Mutating a minibinder against a Stenotrophomonas AbiTii domain-containing protein

The target was an AbiTii domain-containing protein from Stenotrophomonas.

Target sequence: MTDLLDLRGLLDLIVACNDDDAVWKTYGWVWAQEGDAASVGFHPQTRRGDDATDDGDGEPEPPITTSPRLWLYLEAITVASILDVQKQSRPLSGLDDYAQALDYYSQHDTFLDHGEPAPRDREEADRQGLSPGLYAAFDLTLETVEPAQRKAAASLVAEVKALSVGEALAQVRALPLAVARNVDRAASAVLQARFAAIGLALQVTGYRSFPWQERVQAQAG

Starting binder sequence: MKYTNEELFELAYGKIKGISEKELKELLKEIEESSLTKKQKKRYSRRARDTLYKIQKGFAKDV

Predicted starting complex, target first:
């Protein structure tokens, strides 16, 4: 028996990969019941490393062939692209808007074209804590540095921001310091670990992918 | 230079990150000129075509 995801679950699953490369490496084809994206269940099939038997001409068979009946839908990476285009052109998109974008692409084999996004919509999405791209994003700020820590902080900031040590020291004395903006989850974790290794905590501001997800809470570094 | 069908698959799916608009256009040309079936050409071209669209719209510059 296969537990199908609804559209919300599918979208959440895809963005949990944190980047396109991870989506591609983790999932192959998405299978779906027949019907509109808002109304059907989905099965995102895990990518198999050894599944090259038919020279790319054969269609994958789902390991779950029971009820309900499933049809080949879209590759997971294509779903991610559709979501990304929809979110960048309409930053305040809700679940029904993503469903429309998916249905359009399924019918027309191209993206629904909304024209240019309104600049106010991008500003409003940022205020609501929504990331500018498809995946969660993070801003990292160095809020405090004790005098005894300044040399180590400056050396690390110099490396991270590609500055001279003198330039980095000036920045460390003018706190708070934006260490990084709009970085992905992996880069955020690496930077937090590097600063923690020299005894410094970064203030983390997280931006979520979709409005229905919980806001990312500020983390003590 | 011509690519095997396996090489086209790897280029179409495995090396999109960091690829330029020029390289994407060249990949699409190589897929179209290949011995792949019409179904395979559509499938292998999709990611490159979609990435090119995003670059041209300013959503993803030369990623």
């Amino acid at each position: 028996m296969t537990d199908l995801l609804d559209l919300r679950g599918l979208l959440d699953l895809i963005v949990a990969c944190n980047d396109d490369d991870a989506v591609w490496k983790t999932y192959g084809w998405v299978w779906a019941q027949e019907g509109d994206a808002a109304s059907v269940g989905f099965h995102p099939q895990t990518r198999r490393g050894d599944d090259a038997t038919d020279d790319g001409d054969g269609e994958p068979e789902p390991p779950i062939t029971t009820s309900p009946r499933l049809w080949l839908y879209l590759e997971a990476i294509t779903v991610a692209s559709i979501l990304d285009v929809q979110k960048q052109s309409r930053p305040l998109s809700g679940l029904d808007d993503y469903a429309q974008a998916l249905d359009y692409y399924s019918q027309h084999d191209t993206f629904l074209d909304h024209g240019e996004p309104a600049p106010r919509d991008r500003e409003e999405a940022d205020r609501q804590g929504l990331s500018p791209g498809l995946y969660a994003a993070f801003d990292l700020t160095l809020e405090t540095v004790e005098p005894a820590q300044r040399k180590a902080a400056a050396s690390l900031v110099a490396e991270v921001k590609a500055l001279s040590v003198g330039e980095a020291l000036a920045q460390v004395r003018a706190l708070p310091l934006a260490v990084a903006r709009n970085v992905d989850r992996a880069a955020s974790a690496v930077l937090q670990a590097r600063f923690a290794a020299i005894g410094l905590a970064l203030q983390v501001t997280g931006y979520r992918s979709f409005p229905w997800q919980e806001r990312v809470q500020a983390q003590a570094g | 230079m011509k690519y095997t069908n396996e090489e086209l698959f790897e280029l179409a799916y495995g090396k999109i990150k960091g690829i330029s608009e020029k390289e994407l256009k060249e990949l699409l040309k190589e897929i179209e000129e290949s011995s792949l079936t019409k179904k395979q050409k559509k499938r292998y071209s999709r990611r490159a075509r979609d990435t090119l669209y995003k670059i041209q719209k300013g959503f993803a510059k030369d990623v």

Every structure and binding outcome described here was predicted by computation, and none was measured.

1. For the F9E/G14P variant, predicted affinity improved over the starting design. The binder's F9, in helix 1, and G14, in the following loop, had only grazed target W24. In the shifted pose, E9 lay against target A52, P14 had no stable contact, and binder N5, L8 and A12 gained packing. Neither mutation was tested alone, so the credit could not be divided. The variant became the parent, the design on which the next mutations were made.

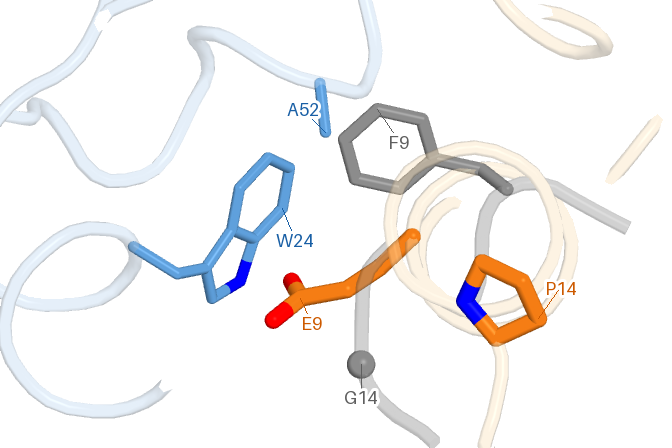
F9E/G14P beside target W24 and A52, with old side chains in gray, new ones in orange and target residues in blue. These views use one predicted model apiece and draw its polar contacts as dashes; the text goes by what most predictions agree on, which may be fewer bonds.

2. The predicted effect of I19L was to strengthen binding. This loop position had no lasting contact with the target as either residue. Elsewhere, binder Y13 gained a hydrogen bond to target E75 and binder P14 settled onto target W24, while the packing by binder N5, L8 and A12 disappeared. Leucine may have acted indirectly, by adjusting how the loop sat. The mutation was carried forward.

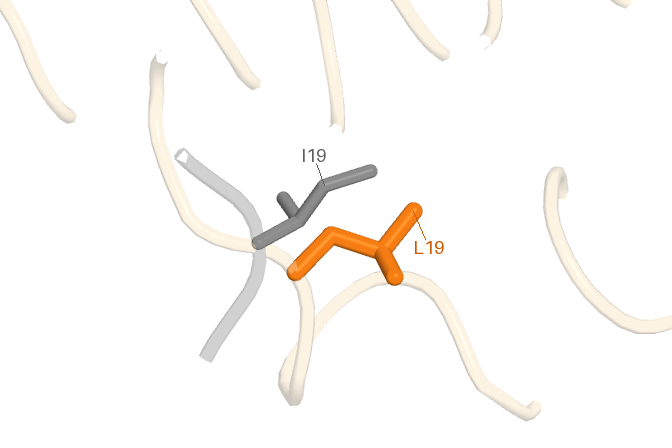
I19L, with no target residue near enough to be drawn.

3. With R47I/D62R, the binder was expected to bind worse than the parent. Position 47, in helix 3, rested on target I77 either way. In the binder's tail, D62 had packed against target Y135 but lay near the like charge of target D20; R62 only brushed the surface. Binder Y13 also traded its hydrogen bond with target E75 for one with D21. Any relief of repulsion was apparently outweighed, and the parent was kept.

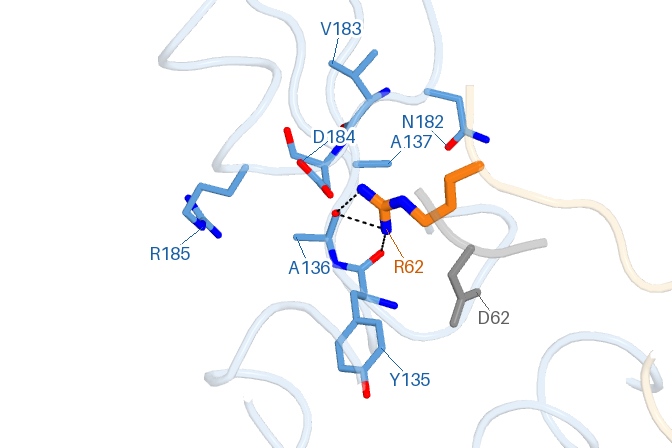
D62R near target Y135, A137, N182 and their neighbors.

4. Between E9A/R49K and the parent, the predicted advantage went to the parent. The binder's R49, in helix 3, had hydrogen-bonded to target Y105 and the backbone of target D109, and formed a salt bridge with D109. Lysine kept the charge but none of these contacts, suggesting that the site suited arginine's reach and broad hydrogen-bonding group. Binder A9 also lost the packing on target W24, so either mutation could have contributed.

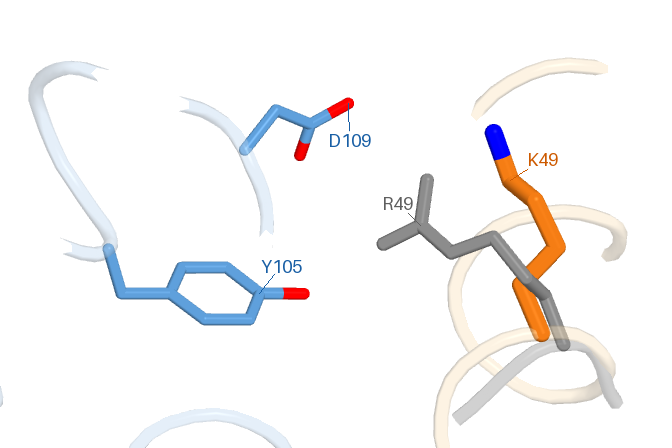
R49K beside target Y105 and D109.

5. For K54H/F59T, computed affinity declined sharply. The binder's K54, in helix 3, had paired with target D84 and lain along target S81 and V85, whereas the shorter, mostly neutral histidine hardly reached the surface. In the binder's tail, F59 had covered target V85 and Q88, and threonine found no stable partner. The pose shifted, plausibly because neighboring holds on the same target helix weakened together.

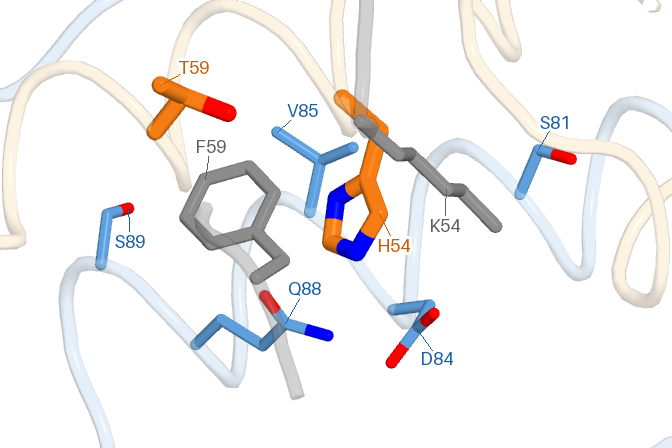
K54H/F59T with target S81, D84, V85, Q88 and S89.

6. R43V was predicted to weaken binding. The binder's R43, in helix 3, had packed against target W29 and formed a salt bridge with target E75. Valine preserved the W29 contact and removed a close approach to the like-charged binder R47, but the salt bridge went, as did the hydrogen bond from binder Y13 to E75. This single mutation suggested that nonpolar packing was not enough at this acidic patch.

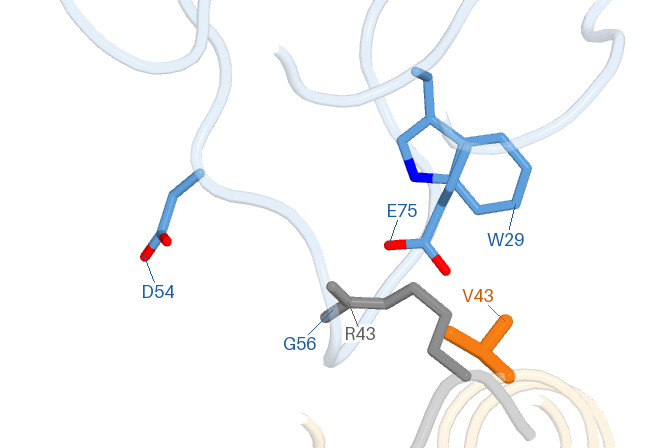
R43V with target W29, D54, G56 and E75.

7. With E9N/K57T, the binder was modelled as binding far worse. Position 9 still touched target W24, but threonine at 57, late in helix 3, could not reproduce the lysine's salt bridge to target D113. The pose moved, and target E75 lost its bonds to binder Y13 and R43, with Y13 turning toward target D20 and D21. The large penalty may have reflected this wider rearrangement as well as the local loss.

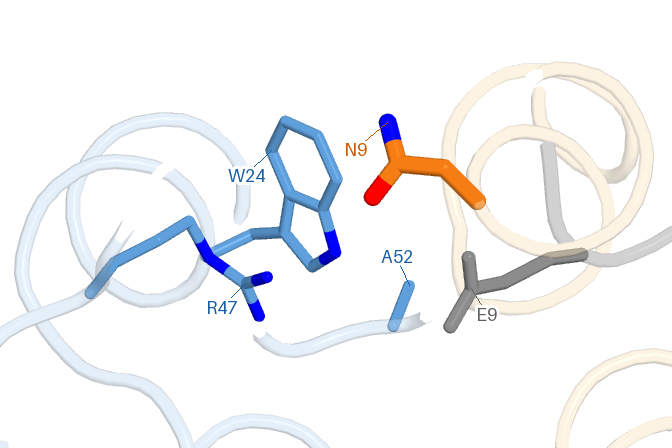
E9N with target W24, R47 and A52, the old binder superimposed on the new pose.

8. P14H/D50W against the parent gave the parent a large predicted advantage. The binder's P14 had rested on target W24, while its D50, in the middle of helix 3, had hydrogen-bonded to target Y105 and packed against Y105 and F111. The variant could not be placed reliably on the target, so no new contacts could be read. A bulky tryptophan might not have fitted the aspartate's space, although the loop mutation could also have mattered.

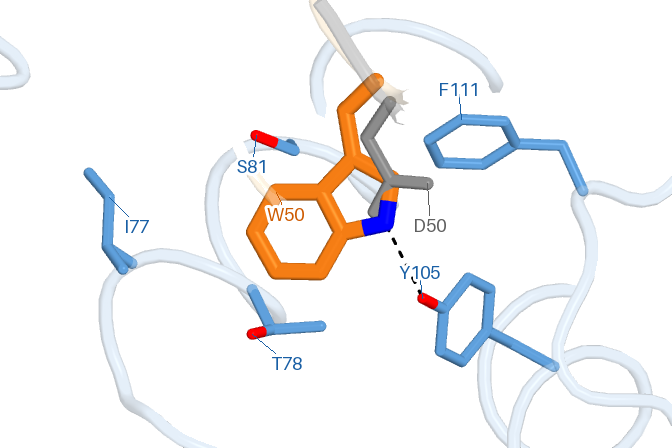
D50W with target I77, T78, S81, Y105 and F111.

9. For R46M/F59A, predicted affinity fell steeply. Methionine at 46, in helix 3, stayed against target Y105 but lacked the arginine's hydrogen bond to it and salt bridge to target D109. Alanine at 59 no longer reached target V85 and Q88. As the pose shifted, binder R49 also lost its Y105 hydrogen bond and D109 salt bridge. The polar center and the tail both suffered, and their shares of the decline could not be separated.

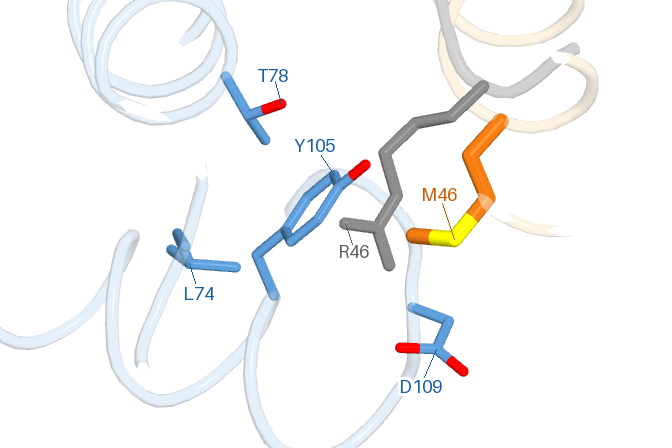
R46M with target L74, T78, Y105 and D109.

10. The computed effect of K39G/F59Y was to strengthen binding. Glycine at 39, early in helix 3, gave up a salt bridge to target E59. The binder's Y59 kept the ring on target V85 and Q88, extended to S89 and D113, and made a hydrogen bond to D113 and a backbone hydrogen bond with Q88. In the shifted pose, target D113 also bonded to binder Y53 and released binder K57. The richer tail contacts offered one possible explanation, but the mutations came together. Both entered the new parent.

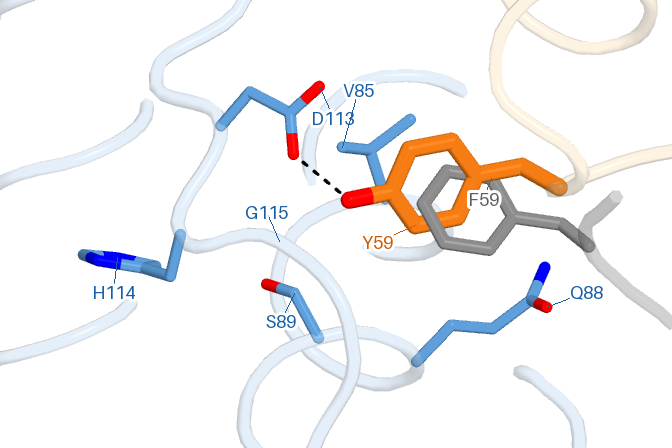
F59Y with target V85, Q88, S89, D113, H114 and G115.

11. With G18Q/Y59F, the binder was expected to bind about equally well. Loop position 18 made no stable contact before or after. Binder F59 retained the packing on target V85, Q88 and S89 and the backbone hydrogen bond, while target D113 exchanged its bonds to binder Y53 and Y59 for the salt bridge with binder K57. The hydroxyl at 59 therefore seemed dispensable, which cautioned against crediting it for the previous gain. The parent stayed, with G18 and Y59.

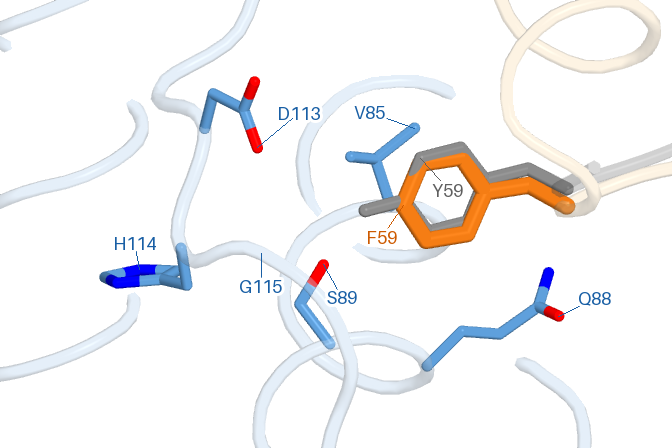
Y59F with target V85, Q88, S89, D113, H114 and G115.

12. Between Y59N and the parent, the prediction favored the parent. Asparagine held none of the tyrosine's contacts with target V85, Q88, S89 and D113, and binder K54 came away from target F111. The salt bridge from binder K57 to target D113 returned, evidently without making up the difference. Read beside the phenylalanine result, this suggested that position 59 depended on a broad ring surface that a small polar side chain could not supply.

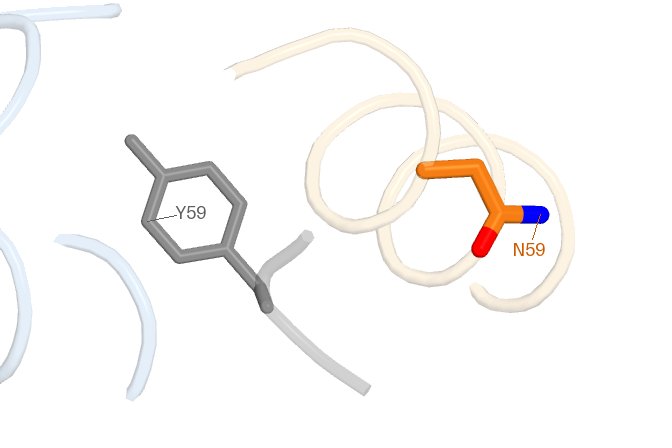
Y59N, with the old binder superimposed on the new pose and no target residue near enough to be drawn.

13. For Y53F/Y59L, modelled affinity declined. The binder's F53, in helix 3, still lay against target F111 and D113 but had no hydroxyl to bond with D113. Binder L59 reached target V85 and Q88, yet lost the tyrosine's wider packing and hydrogen bonds, and the pose shifted. Leucine seemed only a partial substitute for a ring, though the missing hydroxyl at 53 may have contributed.

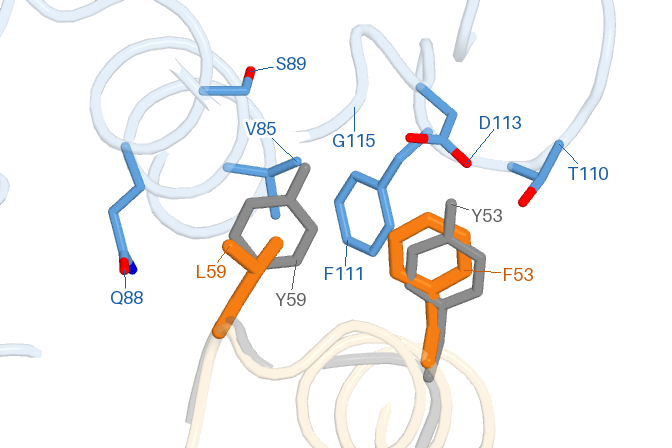
Y53F/Y59L with target V85, Q88, S89, F111, D113 and nearby residues.

14. Y13R/D50A was predicted to weaken binding greatly. The binder's loop residue Y13 had packed against target W24, E75 and I77 and hydrogen-bonded to E75, while binder D50 had engaged target Y105 and F111. No trustworthy arrangement of the complex emerged for the variant. Since alanine is small, crowding at 50 was an unlikely cause here; losing the aspartate's contacts, the tyrosine's, or both was more plausible.

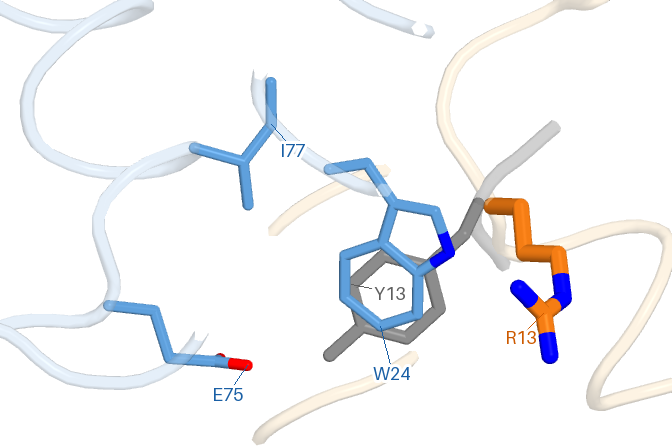
Y13R with target W24, E75 and I77.

15. With P14K/R43G, the binder was expected to bind worse. Lysine at 14 still lay on target W24, as proline had. Glycine at 43 surrendered the arginine's packing on target W29 and its salt bridges to target D54 and E75, and glycine also tends to loosen a helix. The result agreed with that for R43V, although a cost from replacing the rigid proline could not be excluded.

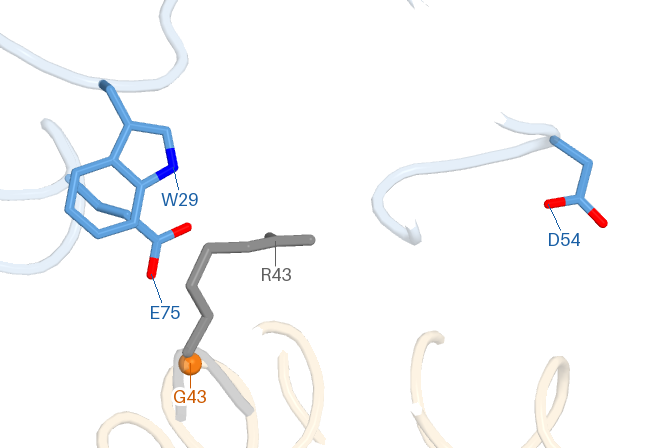
R43G with target W29, D54 and E75.

16. P14T/D50L against the parent left the parent far ahead in predicted binding. The variant had no dependable pose, so the fate of the old contacts with target W24, Y105 and F111 could not be followed. Leucine resembles aspartate in shape, but its side chain cannot accept a hydrogen bond from Y105. Large, small and medium replacements at binder position 50 had all behaved alike, pointing to a need for the carboxylate, though each came with a loop mutation.

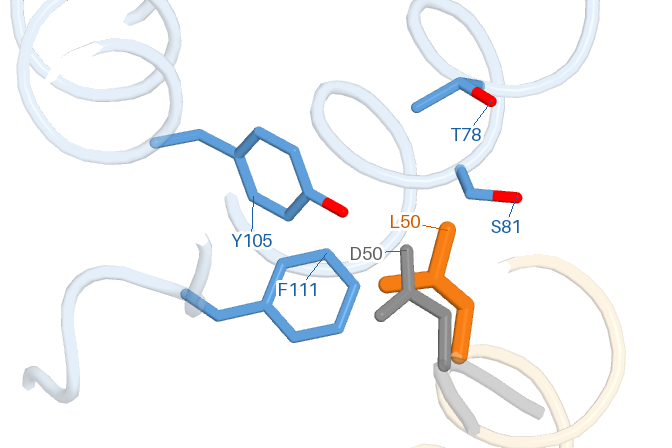
D50L with target T78, S81, Y105 and F111.

17. For Y13A/Y59I, predicted affinity dropped markedly. The binder's A13 still touched target W24 but lost E75 and I77, and its I59 kept only the packing on target V85 and Q88. The pose shifted, separating binder P14 from target W24 and binder Y53 from target D113. Removing aromatic side chains at both ends of the interface probably cost more than new contacts with target T78 and S81 could repay.

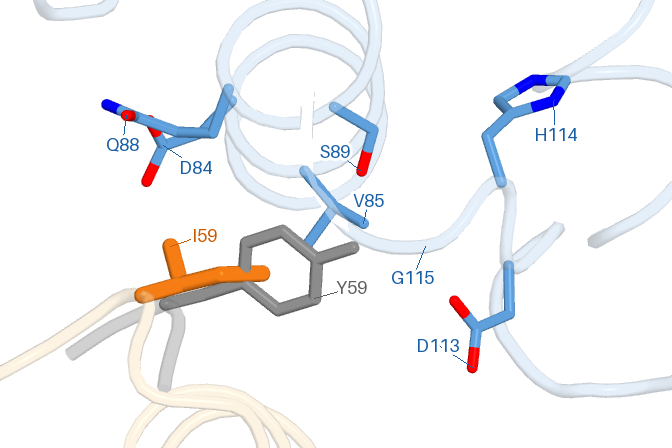
Y59I with target V85, Q88, S89, D113 and surrounding residues.

The best design overall was variant 10, which carried F9E/G14P/I19L/K39G/F59Y. It was predicted to bind far better than the starting design, and its interface was modelled with confidence.

Final binder sequence: MKYTNEELEELAYPKIKGLSEKELKELLKEIEESSLTKGQKKRYSRRARDTLYKIQKGYAKDV

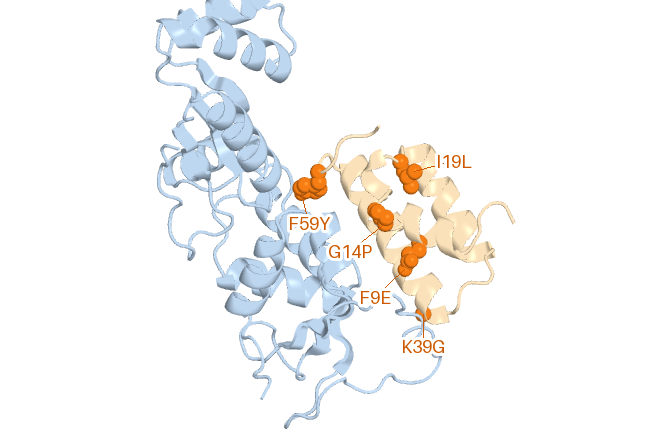
The whole final complex, with the target in pale blue, the binder in pale orange and the side chains that differ from the start as orange spheres.

Taken together, the predictions favored a binder whose helix 3 met the target's acidic residues with long, positive side chains: R43 for target D54 and E75, R46 and R49 for target D109, and K54 for target D84. Among these they favored an aspartate at 50, which joined R46 and R49 in hydrogen-bonding to target Y105. Of these positions only 43 was changed alone, so the other preferences were inferred from paired mutations and their contacts.

On either side of that center, the predictions favored aromatic residues: tyrosine at 13 against target W24, E75 and I77, tyrosine at 53 against target F111 and D113, and tyrosine or phenylalanine at 59 over target V85, Q88 and S89. Away from the interface, they preferred leucine to isoleucine at 19. They disfavored variants that replaced binder D50 or Y13, removed the positive charge at 43, 46, 54 or 57, exchanged R49 for lysine, or put a small or aliphatic side chain at 59.